Scientist: Our target is a polymerase beta nucleotidyltransferase domain-containing protein from candidate-phyla bacteria, and we start from an 81-residue minibinder.

Target sequence: MSKADVKKIVKKYAKNLHKSDFPFSAIYLFGSHVTGKARKWSDIDVAVISNKLKGNKEKNILRLWQLRRDIDTRIEPLGFTVREFQNDEDPMVYEIRKTGIRIM

Starting binder: MSKEEKLFEALDKKIKEFGEEELEEILKVAFKSFDKLVELFVKRGLDKNVFKEAIEEIPDKGRLVQKIAGKLADRKAEKNQ

Here is the predicted structure of the unmutated complex.
């Protein structure tokens, strides 16, 4: 599966979030599909930056997982608030900011 | 295979065995206590060292919690179809 195909899948996921009243500030593709080391069955790592996660984080994380089921079950969302995503000392945030592709 | 991949391979197998009650019990604690989350999986036969090694590789337990909870919720949704 090409990087362009993966970007198309992630754009479809982002549209479904919007349609489902899940606001977000940004969506990034990261991990093996960005670094070129992805296998055919590799997970699609997606960072979702949204202040909706300030309220009832449990419910909203599970909502992110629910909303990808009809798009592509290889999508693995990782949720951040805007403030959490500004923390460059978090190794995951650093990786996403340095190597990720902003989709939305 | 990374320690995280080993963990999720073992978790995926174990989660498939769970009934609705186990899924609900574990989801209830997933976001509240990582230690209780681990305890419930170990009670059901998952090797504690698989968790221990994954945590040493990835110190941010929050990322692990999000993924474990997501997989539990997916399995619960499969059973309701």
């Amino acid at each position: 599966m090409s990087k362009a195909d993966v970007k198309k899948i992630v754009k479809k996921y982002a549209k479904n979030l919007h349609k489902s009243d899940f606001p977000f500030s940004a969506i990034y593709l990261f991990g093996s599909h960005v670094t070129g080391k992805a296998r055919k069955w590799s997970d699609i790592d997606v960072a979702v930056i949204s202040n909706k996660l300030k309220g009832n984080k449990e419910k909203n994380i599970l909502r992110l997982w629910q909303l990808r089921r009809d798009i592509d079950t290889r999508i693995e969302p990782l949720g951040f608030t805007v403030r959490e995503f500004q923390n460059d000392e978090d190794p995951m945030v650093y990786e996403i900011r340095k190597t990720g592709i902003r989709i939305m | 295979m990374s320690k995280e991949e080993k963990l999720f391979e073992a978790l995926d197998k174990k989660i498939k065995e769970f009934g609705e009650e186990e899924l609900e019990e574990i989801l209830k604690v997933a976001f509240k206590s990582f230690d209780k989350l681990v305890e419930l999986f170990v009670k059901r036969g998952l090797d504690k060292n698989v968790f221990k090694e994954a945590i040493e590789e990835i110190p941010d337990k929050g990322r692990l919690v999000q993924k474990i909870a997501g997989k539990l919720a997916d399995r619960k949704a499969e059973k309701n179809q």

Where do they meet?

Colleague: At a site spanning target helices, strands and loops, where hydrophobic Ile61, Leu62, Trp65, Leu78 and Met92 mix with acidic Asp43, Asp45, Glu58, Glu76 and Asp90 and basic Arg68 and Arg69. The binder faces it mainly with helices 2 and 5. All structures and outcomes here are computed predictions, not measurements.

Scientist: What does Phe31Tyr/Lys67Arg do to the binder in the first round?

Colleague: It makes a far poorer predicted binder, so the start remains the running best. Phe31 in helix 2 rests against target Glu58, Ile61 and Leu62, while Lys67 in helix 5 lies on target Trp65 and pairs with Glu76. The variant has no reliable placement. The added hydroxyl or the broader charged group may fit badly.

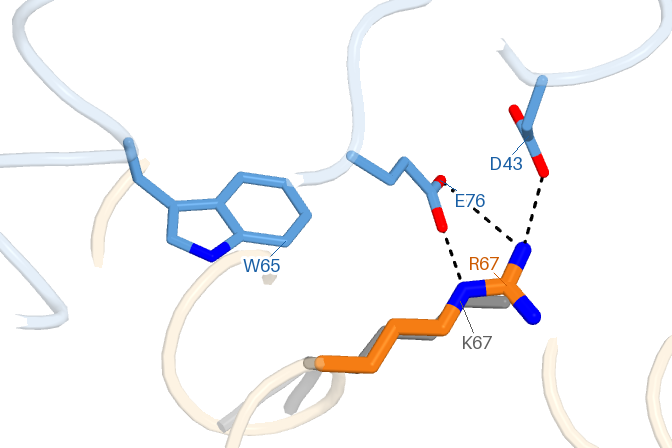
Lys67Arg near target Asp43, Trp65 and Glu76, with the old side chain gray, the new one orange and target residues blue. Each close-up shows one of several predicted models, with close polar atoms joined by dashes; some don't hold up in repeat predictions, and the text doesn't count them.

Scientist: How about Phe31Lys/Ala69Val/Lys71Arg?

Colleague: A far poorer predicted binder, with no dependable pose. In helix 5, Ala69 originally grazes target Leu62, and Lys71 grazes Trp65 and Glu76. Replacing the Phe31 ring with a charge beside hydrophobic target residues is a plausible cost, though the swaps aren't separated.

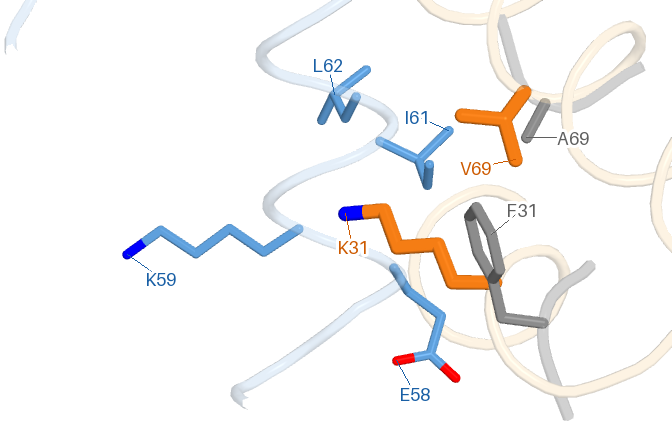
Phe31Lys/Ala69Val with target Glu58, Lys59, Ile61 and Leu62.

Scientist: And Glu57Asp/Lys61Pro/Gly62Asn?

Colleague: Predicted binding is about the same, so they aren't kept. None of the original residues, in helices 4 and 5, steadily touches the target. Asn62 now brushes target Gly79, and binder Pro59 settles against target Pro91, with no evident net benefit.

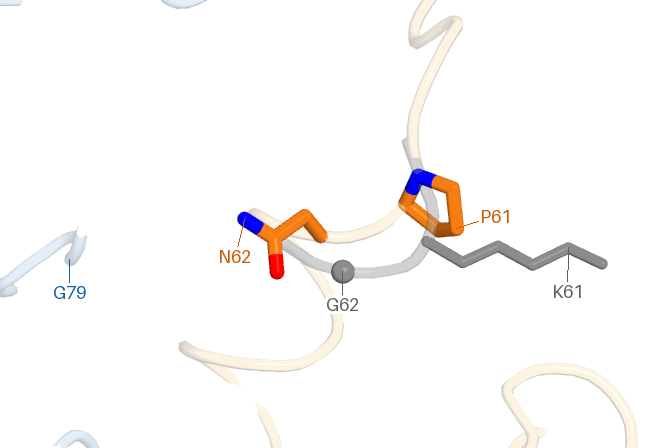
Gly62Asn/Lys61Pro with target Gly79.

Scientist: What comes of Lys32Arg/Gln66Tyr/Ala77Ile?

Colleague: That is a far poorer predicted binder. Lys32 and Ala77 only skim the target, but Gln66 in helix 5 nestles against target Ile61 and Leu78 and hydrogen-bonds to the Gly79 backbone. A bulky tyrosine probably cannot reproduce that fit, although the variant's placement is too uncertain to tell.

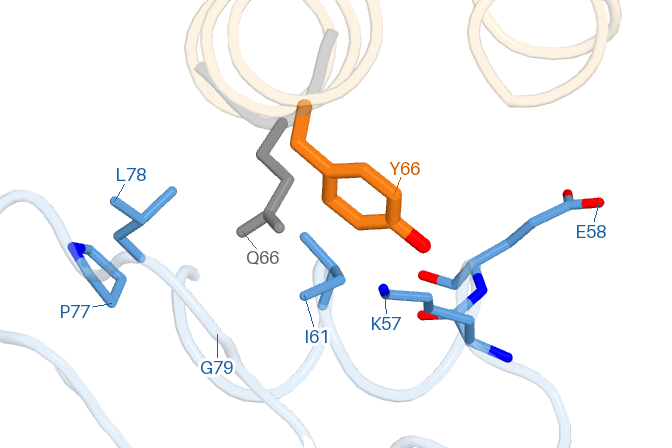
Gln66Tyr laid onto the earlier design's pose, near target Ile61, Leu78 and Gly79.

Scientist: What about Asp60Lys/Lys71Arg/Asp74Trp?

Colleague: It comes out a far poorer predicted binder. Asp74 in helix 5 forms salt bridges with target Arg68 and Arg69; tryptophan lies against them and Thr73 but cannot match their charge. Lys60 grazes target Met92, and Arg71 pairs with target Asp43 and Glu76. Binder Phe31 and Lys67 also lose their packing with target Leu62 and Trp65, respectively. The losses seem to outweigh the new contacts.

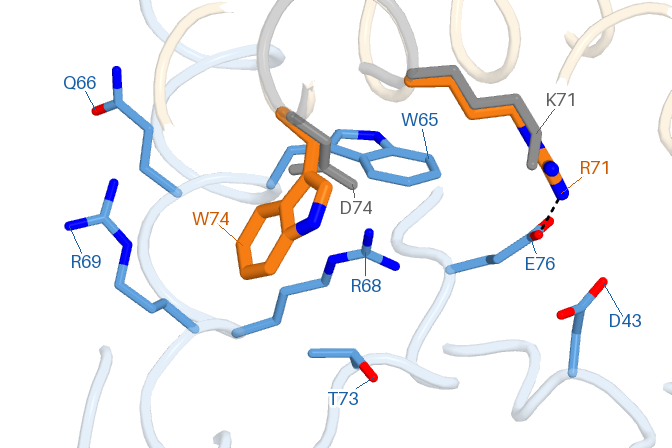
Asp74Trp/Lys71Arg with target Asp43, Arg68, Arg69, Thr73 and Glu76.

Scientist: How does Val50Lys/Asp60Asn/Lys79Leu fare?

Colleague: It is a better predicted binder and becomes the running best. Asp60, in a binder loop, sits near the like charge of target Asp90. Asparagine is similar in size but neutral, and touches Asp90 lightly, so it may relieve repulsion. Positions 50 and 79, in helices 4 and 5, make no lasting contact but could contribute indirectly.

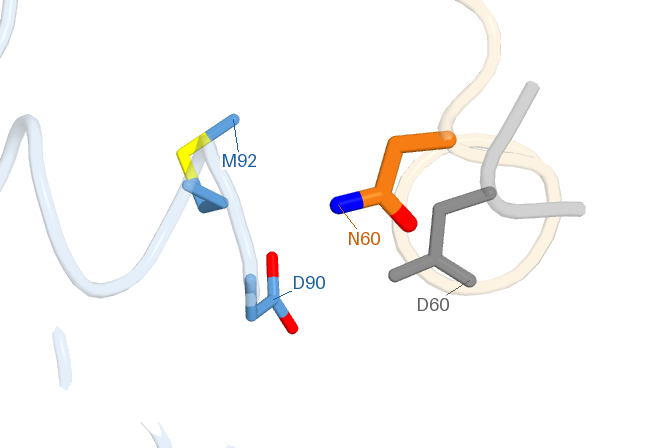
Asp60Asn with target Asp90 and Met92.

Scientist: On that design, what does Pro59Gly/Leu64Phe do?

Colleague: It gives a comparable predicted binder and isn't carried forward. Gly59 in the loop just reaches target Pro91, while position 64 in helix 5 stays off the interface. Binder Asn60 gains contact with target Met92, and Arg63 a salt bridge to target Asp45, without a net advantage.

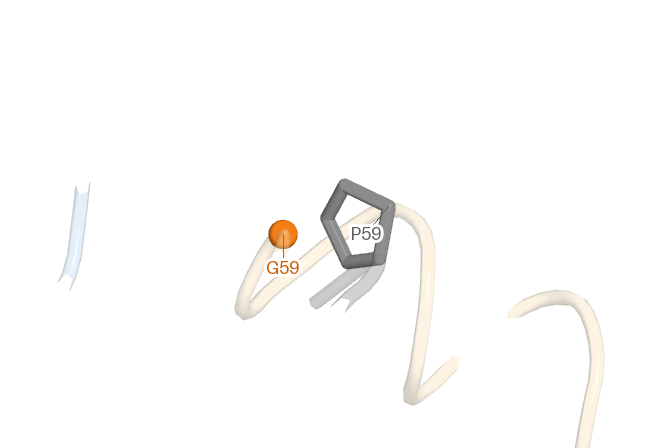
Pro59Gly, with no target residue near enough to draw.

Scientist: And Gln66Asn/Ala73Met, both in helix 5?

Colleague: The result is a poorer predicted binder. The shorter Asn66 keeps target Leu78 but gives up Ile61 and the Gly79 backbone, hydrogen-bonding instead to Trp65 and the Pro77 backbone. Met73 fills out against target Leu62 and Gln66, while binder Arg63 loses target Leu78 and Lys67 loses Trp65. Glutamine's reach may matter, though methionine could also drive the rearrangement.

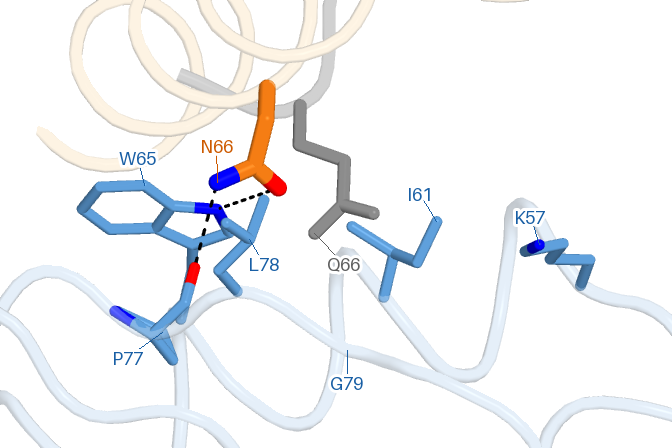
Gln66Asn with target Ile61, Trp65, Pro77, Leu78 and Gly79.

Scientist: What happens with Phe31His/Lys67Gln?

Colleague: We get a far poorer predicted binder that cannot be placed with confidence. In the running best, Lys67 bridges target Asp43 and Glu76, which neutral glutamine cannot do by charge. Histidine offers target Ile61 and Leu62 a smaller, more polar ring. Either swap could be responsible.

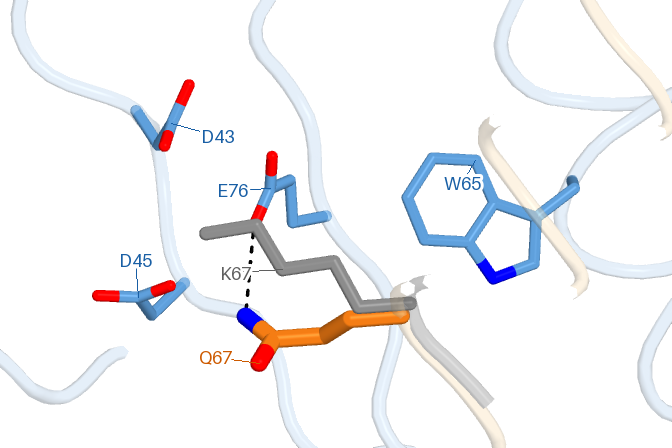
Lys67Gln with target Asp43, Asp45, Trp65 and Glu76.

Scientist: How about Phe41Leu/Lys48Glu/Ile55Leu?

Colleague: That makes a better predicted binder, the new running best. These positions in helices 3 and 4 have no stable target contact before or after, so the contacts don't explain the gain.

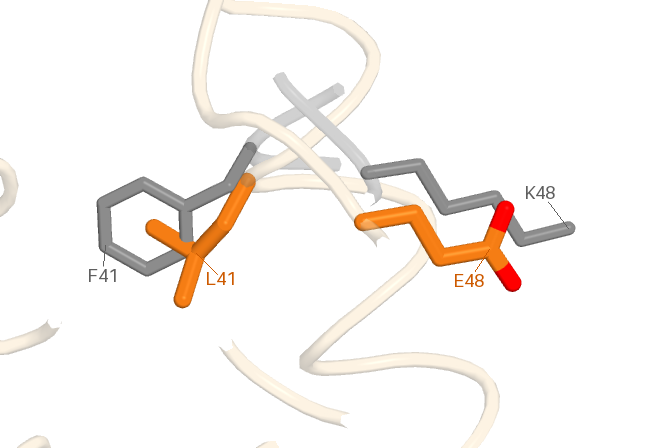
Phe41Leu/Lys48Glu, with no target residue near enough to draw.

Scientist: And Gly19Thr/Leu37Ala/Leu46Val?

Colleague: A poorer predicted binder, so it is dropped. Positions 19 and 46 lie in loops and 37 in helix 3, all off the interface in both designs. Contacts offer no explanation; trimming leucines or replacing a flexible glycine might unsettle the fold.

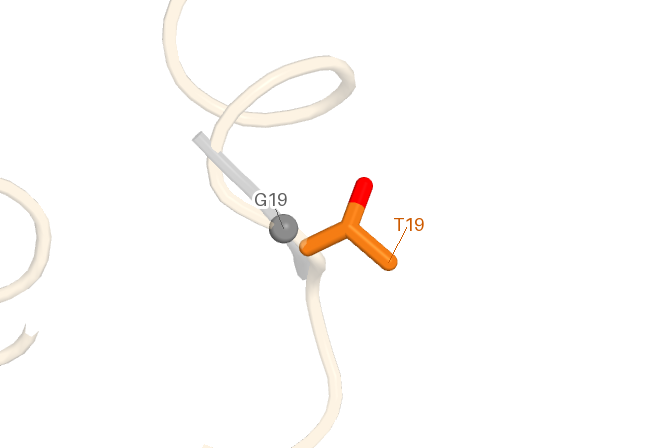
Gly19Thr, with no target residue near enough to draw.

Scientist: What does the round with Leu27Phe/Lys71Glu give?

Colleague: A far poorer predicted binder, lacking a trustworthy pose. Leu27 in helix 2 only brushes target Glu58, but Lys71 by now lies on target Trp65 and pairs with Glu76. Glutamate would probably turn that attraction into repulsion, and the larger Phe27 may add crowding.

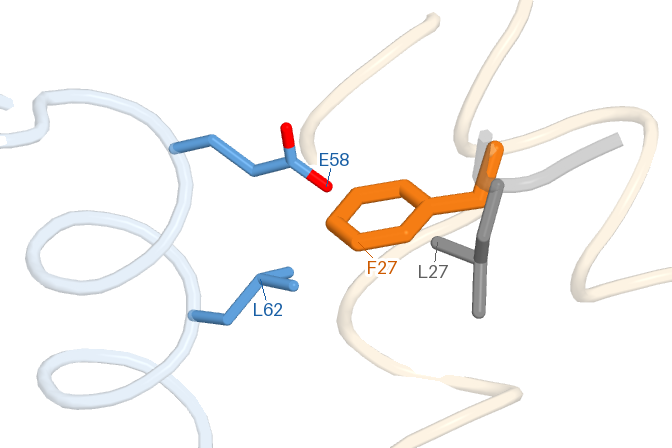
Leu27Phe laid onto the earlier design's pose, with target Glu58 and Leu62.

Scientist: What about Leu7Phe/Ile58Val/Lys71Arg?

Colleague: This is a poorer predicted binder. Arg71 pairs with target Asp43 and Glu76 but leaves Trp65, and binder Lys67 loses its own bridge to Asp43, so the two may compete. Position 7 in helix 1 stays out of contact, and loop position 58 still grazes target Met92. A new bridge from binder Glu5 to target Arg39 doesn't rescue it.

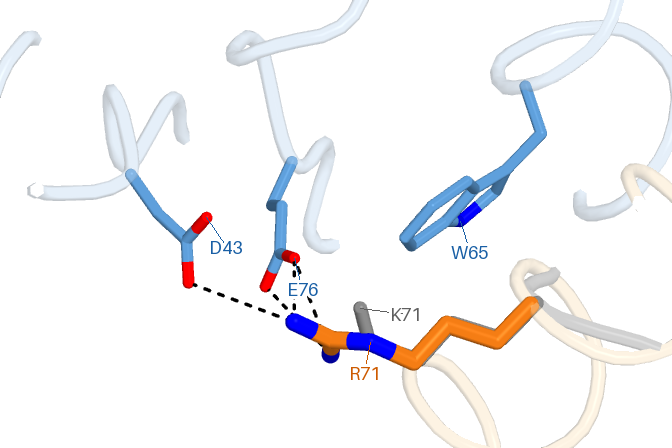
Lys71Arg with target Asp43, Trp65 and Glu76.

Scientist: How does Gly62Ser/Leu72Ile, in helix 5, turn out?

Colleague: It is a better predicted binder and takes over as the running best. Ser62 lightly meets target Lys57, where glycine had no steady partner; position 72 stays out of contact. Binder Pro59 and Asn60 now rest on target Pro91 and Met92, though Phe31 loses target Leu62. Serine might steady the helix start and adjoining loop, but its effect isn't isolated.

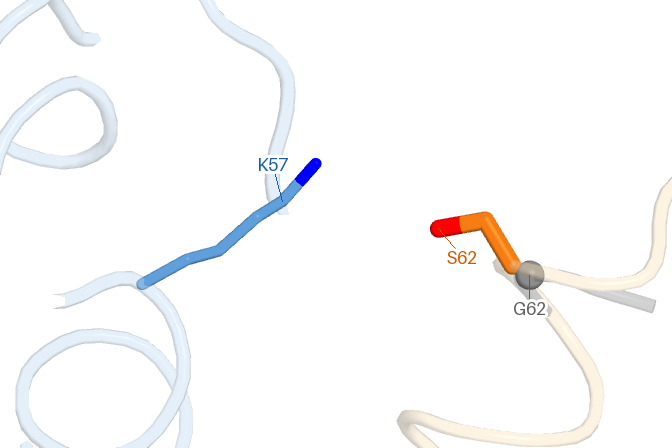
Gly62Ser with target Lys57.

Scientist: And Asn60Phe/Lys67Met/Ala69Glu?

Colleague: Together they make a far poorer predicted binder, with no reliable placement. Phenylalanine cannot replace Asn60's hydrogen bond to target Asp90, methionine lacks Lys67's charge for target Asp43 and Glu76, and Glu69 would bring a charge near target Leu62. Any of these might hurt.

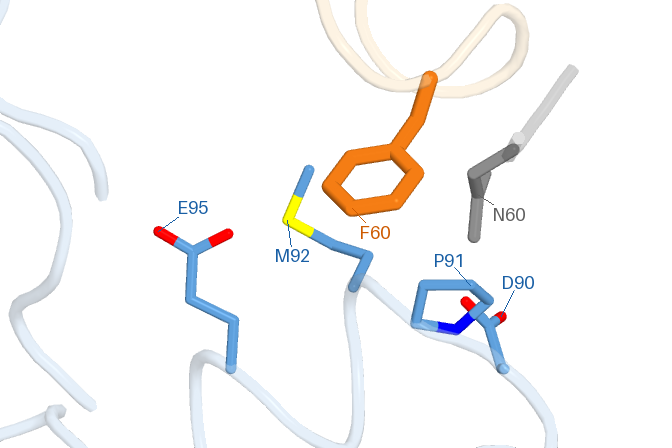
Asn60Phe with target Asp90, Pro91, Met92 and Glu95.

Scientist: What comes of Arg63Phe/Asp74Glu, in helix 5?

Colleague: An equivalent predicted binder, so the running best stands. Phe63 gives up the salt bridge to target Asp45 but keeps Leu78 and Met92 and adds Phe80 and Asp90. Glu74 retains the bridges to both target arginines. Extra packing may offset the lost polar contacts, which include binder Asn60's hydrogen bond.

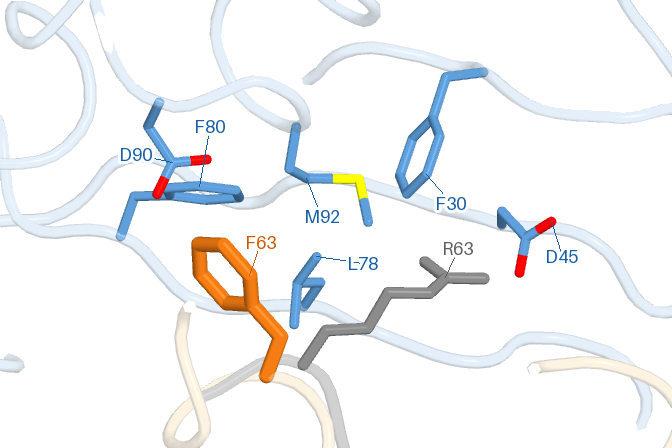
Arg63Phe with target Asp45, Leu78, Phe80, Asp90 and Met92.

Scientist: How about Phe31Leu/Arg63Pro/Ala77Ser?

Colleague: That yields a far poorer predicted binder. Leu31 still covers target Glu58 and Ile61 and adds Leu62, and Ser77 skims target Arg69 as alanine does. Pro63 keeps target Leu78 and Met92 but loses the Asp45 bridge. Proline may also distort helix 5, which would fit binder Asn60 and Lys71 slipping off target Met92 and Trp65, though the other swaps may share the blame.

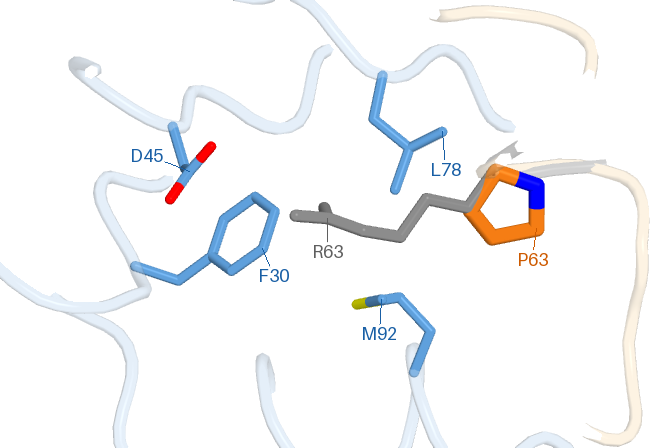
Arg63Pro with target Phe30, Asp45, Leu78 and Met92.

Scientist: And Pro59Phe/Arg63Ile?

Colleague: It is a poorer predicted binder. Phe59 meets target Pro91 as proline does. Ile63 holds target Leu78 and Met92, but the Asp45 bridge goes, as does binder Asn60's packing with Met92. Unlike Phe63, isoleucine finds no new partners, which may leave the loss uncompensated.

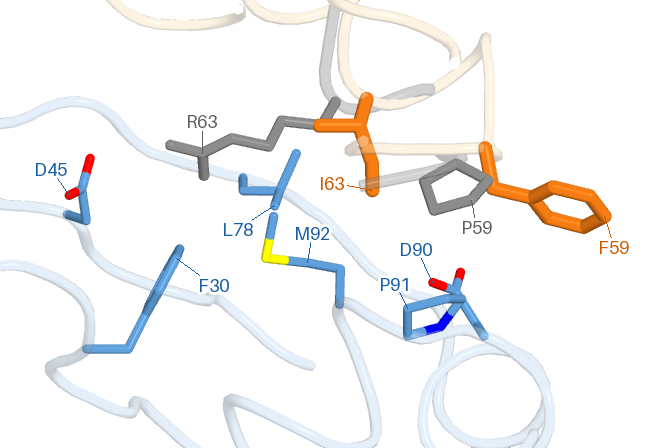
Arg63Ile/Pro59Phe with target Asp45, Leu78, Pro91 and Met92.

Scientist: Which design is best overall?

Colleague: The one combining Val50Lys/Asp60Asn/Lys79Leu, Phe41Leu/Lys48Glu/Ile55Leu and Gly62Ser/Leu72Ile. It is a far better predicted binder than the start, with a confidently modelled interface.

Final binder: MSKEEKLFEALDKKIKEFGEEELEEILKVAFKSFDKLVELLVKRGLDENKFKEALEEIPNKSRLVQKIAGKIADRKAELNQ

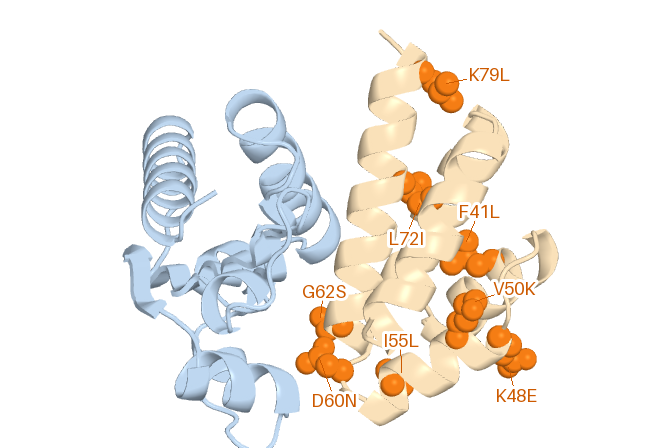
The final complex, with the target pale blue, the binder pale orange and side chains that differ from the start as orange spheres.

Scientist: So what does this target want from a binder?

Colleague: The predictions favor hydrophobic Phe31 against target Ile61, and Gln66 reaching the target's Gly79 backbone. They favor lysines at 67 and 71, whose chains lie on target Trp65 while their charges meet Glu76 and, for Lys67, Asp43. Position 74 suits an acid facing target Arg68 and Arg69. Position 63 should cover target Leu78 and Met92, either as arginine paired with Asp45 or, apparently, as a phenylalanine with wider packing. Beside it, the binder's Ile58, Pro59 and neutral Asn60 fit the target stretch from Asp90 to Met92.

Because the swaps come in groups, single-residue lessons are inferences. Still, the predicted gains come from changes at the rim or away from the interface, with the central residues left intact. The predictions argue against polar side chains at 31, proline at 63, replacing Gln66 or either lysine, and removing the negative charge at 74.